# Nanobody design against a DUF6883 domain-containing protein

The target is a DUF6883 domain-containing protein from Lichenibacterium.

Target sequence: MAVVTHLGIDPPKVTHYLLDLTSPQGRGKATFFLARGFSRDRPEEFALALVRQAFAGWPGDSLTVPDAVKHRITGPIACPDGTKPTILTVWYIADGDTTAMLTTARPGRFKGV

Starting nanobody, numbered sequentially along the chain: QVQLVESGGGLVQAGGSLRLSCGASGTSFRIIEMGWYRQASGKQRELVASIDDDGTTEYADSVKGRFTISRDNAKNTVYLQMNSLKPEDTAVYYCKALVRPGGGYAIYWGQGTQVTVSS

Structure prediction before any mutation:
């Protein structure tokens, strides 16, 4: 029997945060991803790129927290400009759930663990 | 639900060859990417090779030139041809797939197949 993990990305996480230059908390991330050719007009393209990045490194660095597990994945993301920069994605899965939800994505790597 | 079934593992002498297969079956799914990962005793699971739906491949440096990943889209199956095997290739080899079942994305792992390379 195969072990399965479902991956989820809330659409507003993409359109109103990670690719949104007007989001105060997301502007730095949006600057990075938009410069690589991702677009708010094509959010599914970005979502797939994030999911592929997570797939390649899954389960990554797992951290047990109260009532959940966080999976921290450091690895390259394939971008529309042809580059593959290293990013960190963080996924959260509540105890008893089978879906890990994206909490953030940013350039660079997780240090320390 | 999707099932991944690995086959082709076994015992082989150093310098020999093996071919692993991983078939995906189920209802209402599309394969986005498949790959092989391995775990030697006492070590973390590592990428060996992967292939996506465009045919783009990736290989670990330790297997480049010796291993070849390929796919048969009609059968939802990937193959790993392993040549010039070394004792260091001894591990459990896992098939891993990224699929789109209906409306979301999911990561599936196979149960693994043992490859043992004797010197």
């Amino acid at each position: 029997m195969a072990v399965v993990t479902h991956l989820g990305i809330d659409p507003p996480k993409v359109t109103h945060y990670l690719l949104d230059l007007t989001s105060p908390q997301g502007r730095g991330k949006a600057t990075f991803f938009l410069a690589r050719g991702f677009s708010r007009d094509r959010p599914e393209e970005f979502a797939l790129a994030l999911v592929r990045q997570a797939f390649a490194g899954w389960p990554g660095d797992s951290l047990t927290v109260p009532d959940a597990v966080k999976h921290r994945i450091t690895g390259p993301i394939a971008c529309p400009d042809g580059t593959k920069p290293t990013i960190l994605t963080v996924w959260y899965i509540a105890d008893g759930d089978t879906t890990a939800m994206l909490t953030t994505a940013r350039p660079g790597r997780f240090k320390g663990v | 639900q999707v099932q991944l079934v690995e086959s082709g593992g076994g015992l082989v002498q150093a310098g020999g060859s093996l071919r692993l297969s991983c078939g995906a079956s189920g209802t209402s799914f599309r394969i986005i990417e498949m790959g092989w990962y391995r775990q030697a005793s006492g070590k973390q699971r590592e990428l060996v090779a992967s292939i996506d739906d465009d045919g783009t491949t990736e290989y670990a440096d330790s297997v480049k030139g010796r291993f070849t990943i390929s796919r048969d889209n009609a059968k939802n199956t990937v193959y790993l041809q392993m040549n010039s095997l070394k004792p260091e290739d001894t591990a459990v080899y896992y098939c891993k797939a990224l699929v789109r079942p209906g409306g979301g994305y999911a990561i599936y792992w196979g149960q693994g197949t043992q490859v043992t390379v004797s010197s």

All structures here are computed, and every effect on binding is a prediction that has not been tested experimentally.

## Design 1: p.Met34Ala

The starting nanobody is the first incumbent, meaning the best design so far. Its Met34, in CDR1, has no steady contact with the target. With alanine there, predicted binding is about the same, so the incumbent stays. Ala34 grazes target Phe55 and nanobody Gln111 now rests against target Met1, neither to any evident benefit.

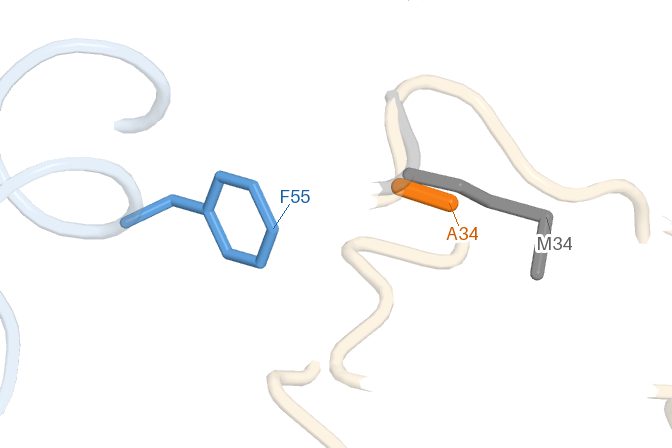
The p.Met34Ala replacement near target Phe55, with the old side chain in gray, the new one in orange and the target in blue. In every panel, a dashed line is a polar contact in that particular model; the text goes by what most predictions agree on, which may be fewer bonds.

## Design 2: p.Leu98Gln

In CDR3, Leu98 packs against Val51, Arg52 and Phe55 on a target helix. The glutamine variant is a far poorer predicted binder and is dropped. It has no reliable pose from which to read contacts. A polar amide is probably a bad match for the largely nonpolar surface that leucine covers.

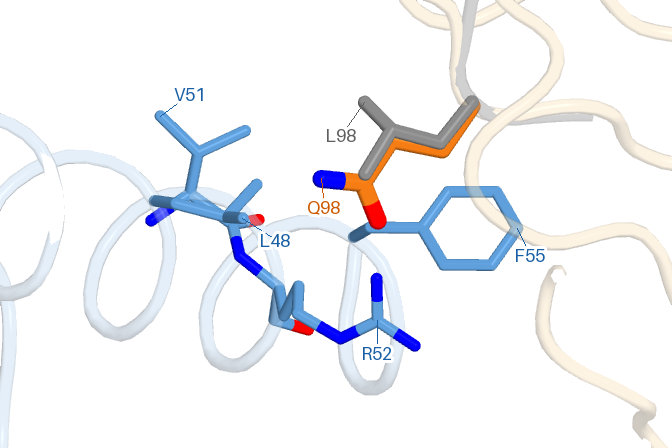
The p.Leu98Gln variant laid onto the incumbent's pose, with target Leu48, Val51, Arg52 and Phe55.

## Design 3: p.Ile107Tyr

Ile107, also in CDR3, forms a backbone-to-backbone hydrogen bond with target Thr5, while its side chain lies against Leu7, Phe55 and Trp58. Tyrosine underperforms badly in silico and is not kept. The complex cannot be modeled with confidence. The likely problem is size, since a phenol ring needs more room than isoleucine between the target's strand and helix.

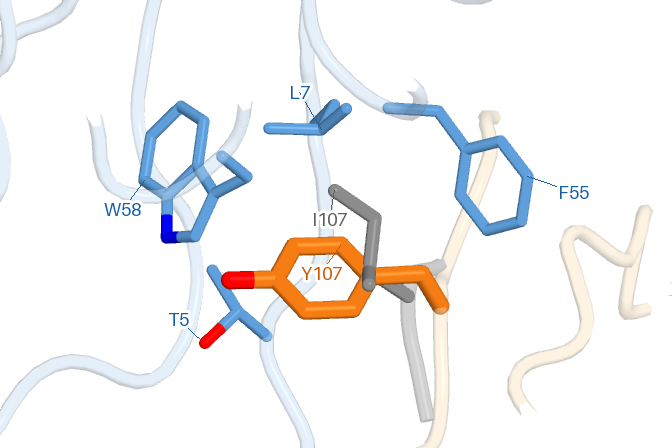
The p.Ile107Tyr replacement with target Thr5, Leu7, Phe55 and Trp58.

## Design 4: p.Asp54Gly

Asp54 sits in CDR2 and makes no lasting contact with the target. This design is a better predicted binder and becomes the incumbent. Gly54 is equally out of touch with the target, so contacts do not explain the gain. Glycine may simply suit the backbone of this loop.

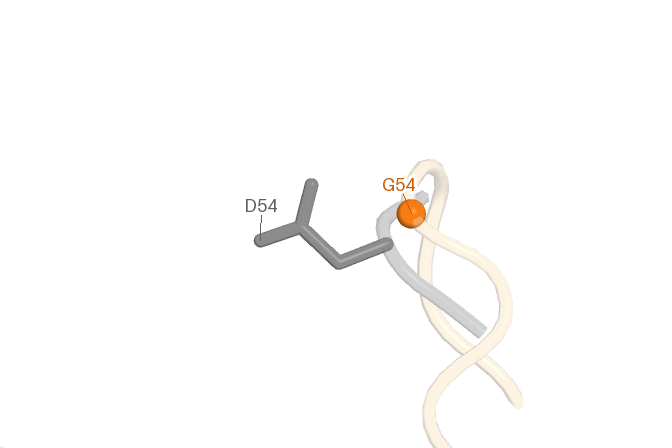
The p.Asp54Gly replacement, with no target residue near enough to be drawn.

## Design 5: p.Ala106Lys

CDR3 residue Ala106 rests on His6 in the target's N-terminal strand. Lysine makes the nanobody a much poorer predicted binder, and alanine stays. Lys106 touches target Val4 as well as His6, but the extra contact is no sign of a better fit. A long, charged side chain may be awkward where the two backbones run side by side.

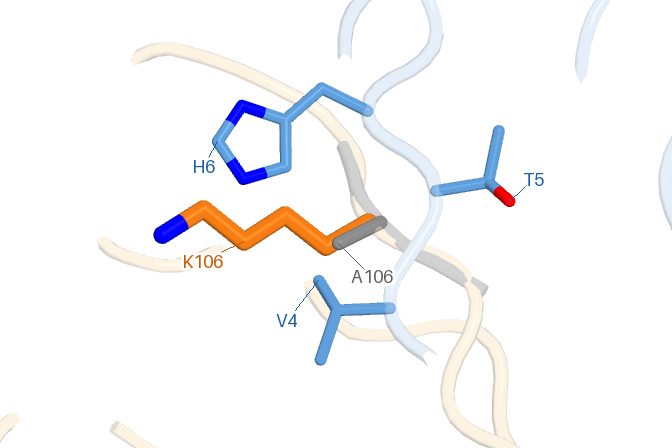
The p.Ala106Lys replacement beside target Val4, Thr5 and His6.

## Design 6: p.Ala106Ile

Here the same alanine, which packs against target His6, becomes isoleucine. In silico, the design underperforms the incumbent by a wide margin and is set aside. Ile106 still meets His6, and the nanobody's framework Trp109 gains packing on target Val3. The contacts show no obvious defect, but with charged and nonpolar replacements both faring badly, the position seems to want a small residue.

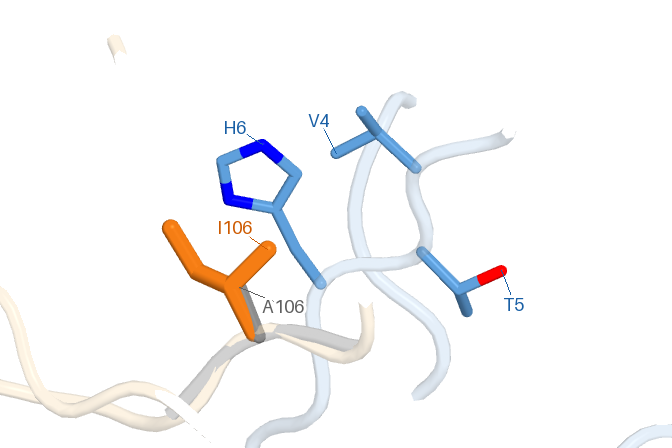
The p.Ala106Ile replacement beside target Val4, Thr5 and His6.

## Design 7: p.Lys96Ile/p.Tyr105Phe

Both positions are in CDR3. Lys96 hydrogen-bonds to the backbone of target Phe55 and Trp58 and also packs on Phe55. Tyr105 makes a backbone hydrogen bond with target Leu7 and lies against Leu48 and Val51. Together, the replacements give a far poorer predicted binder, and neither is carried forward.

The nanobody adopts a different pose. Ile96 still touches Phe55 but has no amino group for the hydrogen bonds. Phe105 now pairs with the backbone of target Ile9 and packs against Pro43, Glu44 and Ala47. Losing the lysine's anchor could allow this shift, though the two effects cannot be separated.

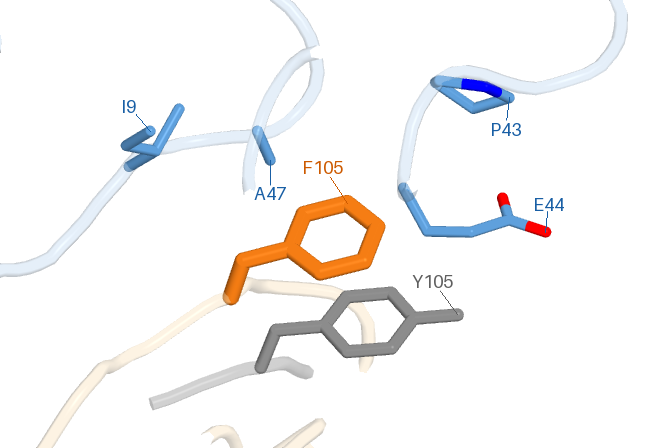
The p.Tyr105Phe replacement, with the old binder laid onto the new pose, near target Ile9, Pro43, Glu44 and Ala47.

## Design 8: p.Ile107Val

Valine is one methylene shorter than Ile107, which bonds to the target's Thr5 backbone and contacts Leu7, Phe55 and Trp58. The variant underperforms heavily in silico, so isoleucine remains. Val107 keeps the hydrogen bond and the packing on Leu7 and Phe55, but no longer reaches Trp58. Given the tyrosine result, this pocket appears to need filling without crowding.

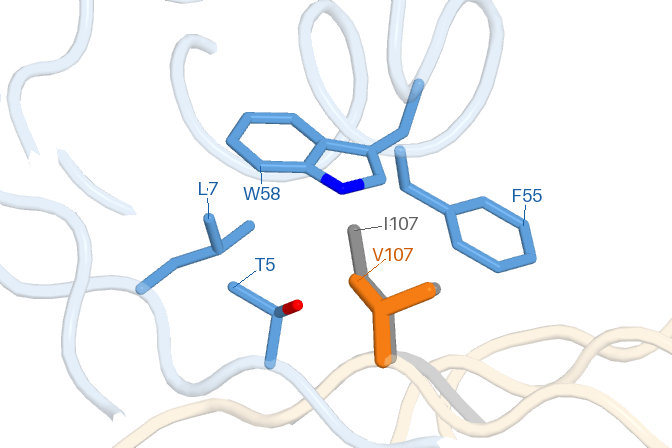
The p.Ile107Val replacement with target Thr5, Leu7, Phe55 and Trp58.

## Design 9: p.Tyr105Asn

This replacement changes only Tyr105, whose backbone pairs with target Leu7 and whose ring covers Leu48 and Val51. The result is a much poorer predicted binder, and it is discarded. Asn105 preserves the backbone bond and the Val51 contact while losing Leu48. A short polar side chain probably cannot cover this hydrophobic stretch of helix as a ring does.

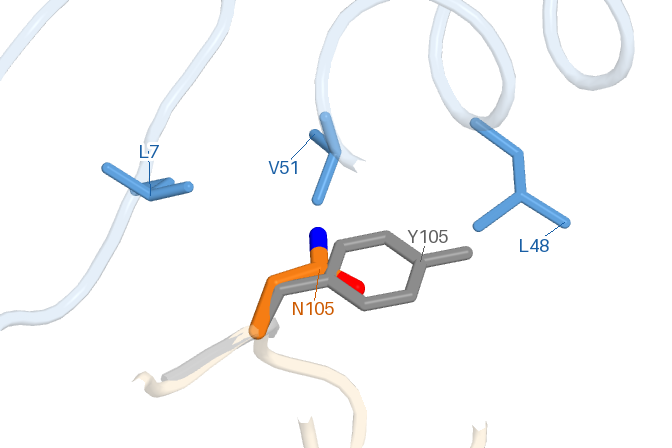
The p.Tyr105Asn replacement with target Leu7, Leu48 and Val51.

## Design 10: p.Ala97Phe/p.Ile107Leu

In CDR3, Ala97 only brushes target Phe55, whereas Ile107 sits against Leu7, Phe55 and Trp58 and bonds to the Thr5 backbone. The pair falls far short of the incumbent in silico and is not adopted.

Phe97 still only brushes Phe55. Leu107 retains the Thr5 bond and the packing on Phe55 and Trp58 but loses Leu7, while nanobody Leu4 picks up target Ala2. Leucine's different branching may fit the pocket less well, but the added bulk at position 97 could also be responsible.

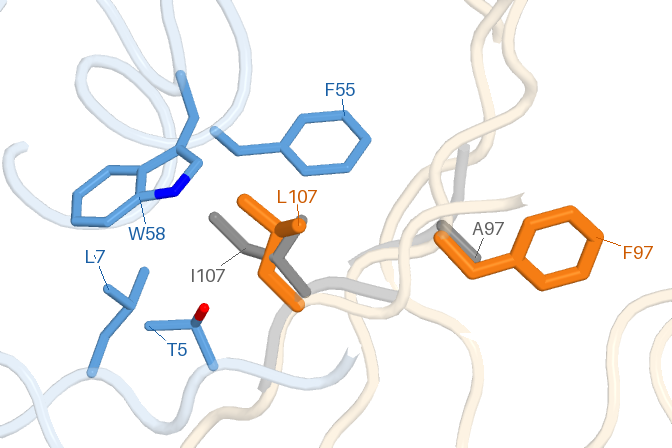
The p.Ala97Phe/p.Ile107Leu replacements with target Thr5, Leu7, Phe55 and Trp58.

## Design 11: p.Asp52Thr

The nanobody's Asp52, in CDR2, makes only glancing contact with the target's Arg52. With threonine, the design is level with the incumbent in silico, and aspartate stays. Thr52 touches the arginine just as lightly, which suggests that a negative charge here contributes little.

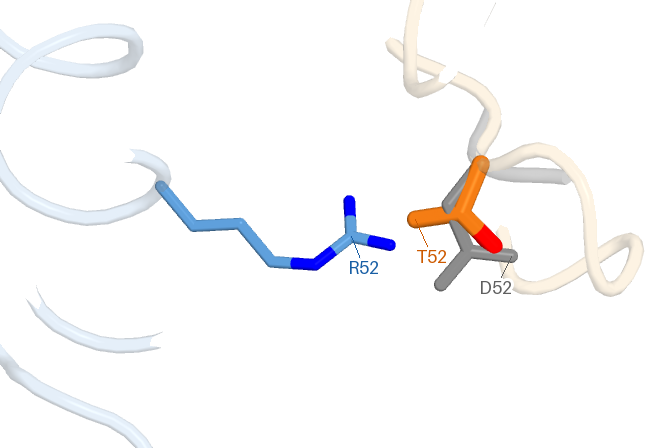
The nanobody's p.Asp52Thr replacement near target Arg52.

## Design 12: p.Asp52Phe/p.Leu98Ile

Nanobody Asp52, at the fringe of target Arg52, changes along with Leu98, which covers Val51, Arg52 and Phe55. This combination is a far poorer predicted binder and goes no further. No trustworthy pose emerges. Isoleucine's branch near the backbone might disturb the fit on the helix, or phenylalanine might crowd the interface edge. Neither replacement is tested alone.

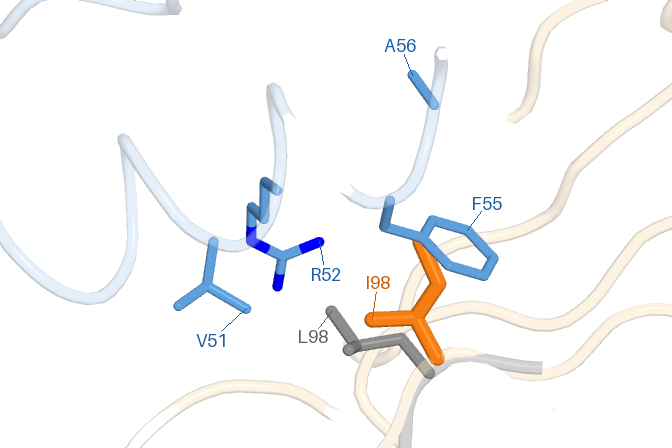
The p.Leu98Ile replacement, with the variant laid onto the incumbent's pose, beside target Val51, Arg52, Phe55 and Ala56.

## Design 13: p.Tyr108Ile

At the end of CDR3, Tyr108 lies against target Val4. Isoleucine gives neither a better nor a poorer predicted binder to any real degree, so the incumbent keeps tyrosine. Ile108 packs on the same valine, suggesting that this contact does not require an aromatic ring.

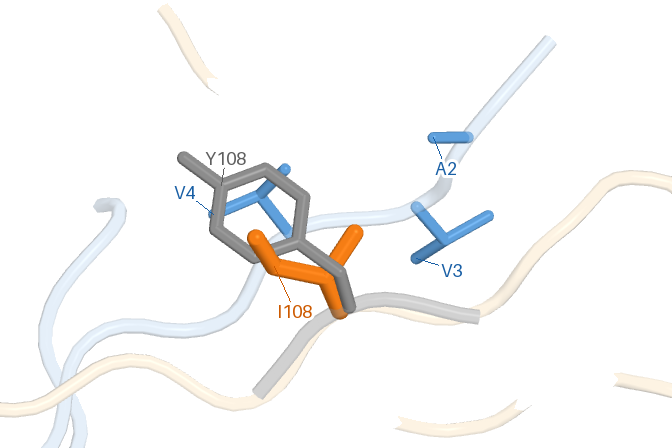
The p.Tyr108Ile replacement with target Ala2, Val3 and Val4.

## Design 14: p.Glu33Asp/p.Gly104Ala

Glu33 in CDR1 forms a salt bridge with target Arg52 and packs on Phe55. Gly104 in CDR3 has no persistent target contact. The design outperforms the incumbent in silico and takes its place, adding both replacements to p.Asp54Gly.

Asp33 keeps the salt bridge and the Phe55 contact, and Ala104 stays clear of the target. A shorter acid might hold the bridge with less flexibility, or alanine might stiffen the loop. The contacts do not settle it, and neither replacement can be credited alone.

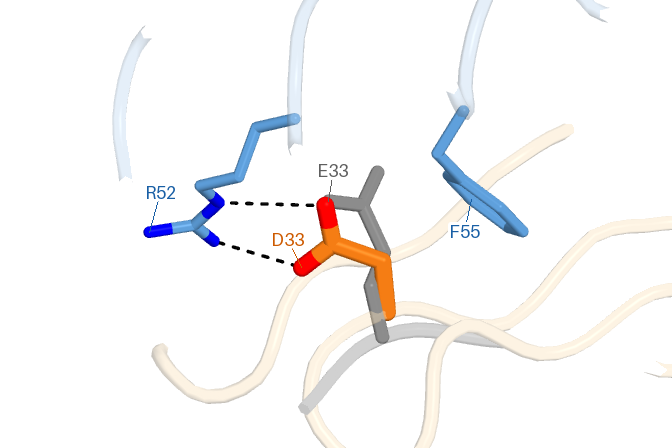
The p.Glu33Asp replacement with target Arg52 and Phe55.

## Design 15: p.Tyr108Phe

This replacement removes the hydroxyl from Tyr108, the residue resting on target Val4. The variant is a poorer predicted binder and is not retained. Phe108 still packs on Val4, leaving the decline unexplained. A simple need for the hydroxyl is doubtful, because isoleucine also lacks it and is tolerated in design 13, albeit in a different background.

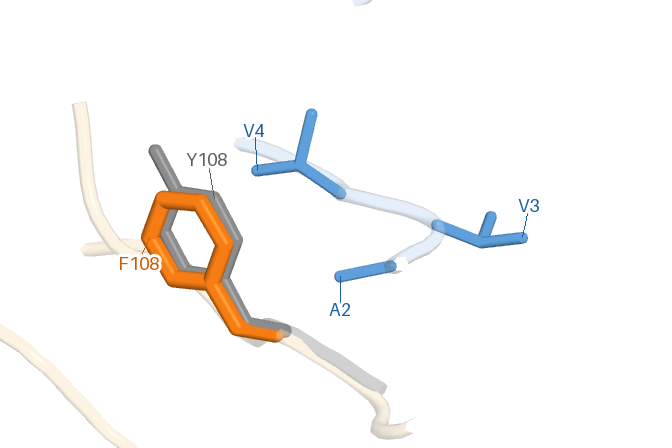
The p.Tyr108Phe replacement with target Ala2, Val3 and Val4.

## Design 16: p.Met34Ala

The replacement from design 1 returns in a nanobody that now carries Asp33, Gly54 and Ala104, and in which Met34 lightly touches target Phe55. This time it outperforms in silico, and the design becomes the incumbent. Ala34 has the same faint contact, so the interface offers no direct explanation. The effect may depend on the intervening replacements, perhaps the neighboring Asp33.

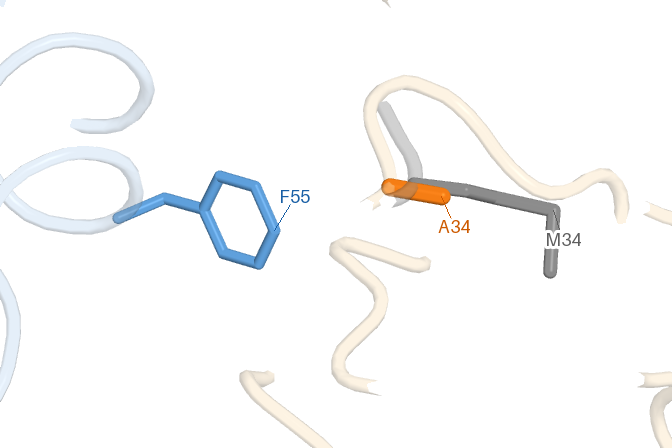
The p.Met34Ala replacement near target Phe55.

## Design 17: p.Asp33Ile

Isoleucine takes the place of Asp33, which pairs with the charge of target Arg52 and contacts Phe55. A far poorer predicted binder results, and aspartate is kept. Ile33 packs against both target residues but cannot form a salt bridge. As the only replacement, it is good evidence that nonpolar contact does not substitute for the charge pair.

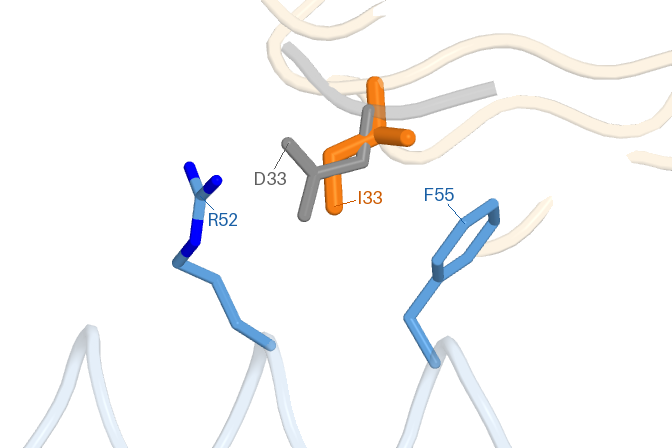
The p.Asp33Ile replacement with target Arg52 and Phe55.

## Design 18: p.Asp33Asn/p.Tyr105Phe

Asp33, which bridges to target Arg52 and touches Phe55, becomes its neutral amide. Tyr105, which pairs with the Leu7 backbone and covers Leu48 and Val51, loses its hydroxyl. The design underperforms severely in silico, leaving the incumbent in place.

Asn33 stays on Phe55 but offers Arg52 only a hydrogen bond, while Phe105 retains the tyrosine's contacts. The missing charge is the likelier cause, in line with design 17, although phenylalanine may contribute.

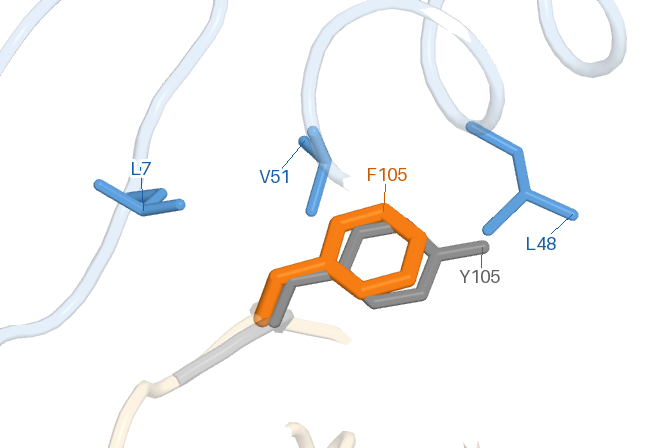
The p.Tyr105Phe replacement with target Leu7, Leu48 and Val51.

## Design 19: p.Arg100Ile/p.Tyr105Phe

Arg100 in CDR3 has no stable target contact. It changes together with Tyr105, the partner of target Leu7, Leu48 and Val51. This is a poorer predicted binder than the incumbent, so both replacements are left out.

Ile100 makes no steady contact either, and Phe105 keeps the backbone bond and the packing. The contacts therefore do not account for the loss. Every design containing p.Tyr105Phe underperforms in silico, but each also carries another replacement, so the hydroxyl's value remains uncertain.

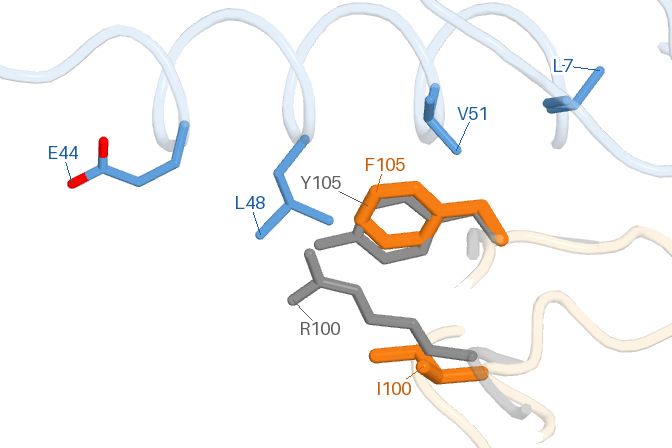
The p.Arg100Ile/p.Tyr105Phe replacements with target Leu7, Glu44, Leu48 and Val51.

## The resulting nanobody

The best overall is design 16, carrying p.Glu33Asp/p.Met34Ala/p.Asp54Gly/p.Gly104Ala. It is a far better predicted binder than the starting nanobody, and its interface is modeled with confidence.

Final sequence: QVQLVESGGGLVQAGGSLRLSCGASGTSFRIIDAGWYRQASGKQRELVASIDDGGTTEYADSVKGRFTISRDNAKNTVYLQMNSLKPEDTAVYYCKALVRPGGAYAIYWGQGTQVTVSS

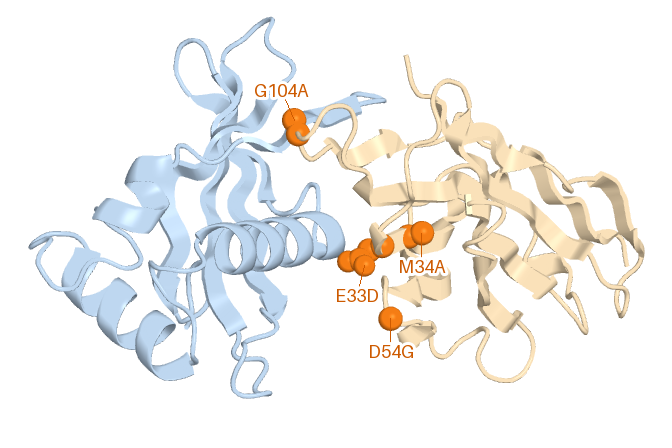
The whole final complex, with the target in pale blue, the nanobody in pale orange and the side chains that differ from the start as orange spheres.

## What this target wants from a binder

The predictions favor a binder that runs alongside the target's N-terminal strand while covering the adjacent helix. Nanobody Tyr105, Ile107 and Trp109 make backbone hydrogen bonds with target Leu7, Thr5 and Val3, respectively. Along that stretch, the models prefer tyrosine at 105 to cover Leu48 and Val51, a small alanine at 106 against His6, and isoleucine at 107 to reach Leu7, Phe55 and Trp58 together. Position 108, on Val4, accepts tyrosine or isoleucine but does less well with phenylalanine.

On the helix, the predictions favor leucine at 98 over target Val51, Arg52 and Phe55, and an acidic residue at 33 to pair with Arg52. Lys96 is worth keeping for its bonds to the Phe55 and Trp58 backbone, though it is never varied alone.

The changes to avoid, according to the models, are losing the charge at 33, putting a polar amide at 98 or 105, enlarging 106, and making 107 larger or smaller. The predicted gains come from designs that keep these core contacts and adopt smaller residues at 34 and 54, along with the combination of Asp33 and Ala104.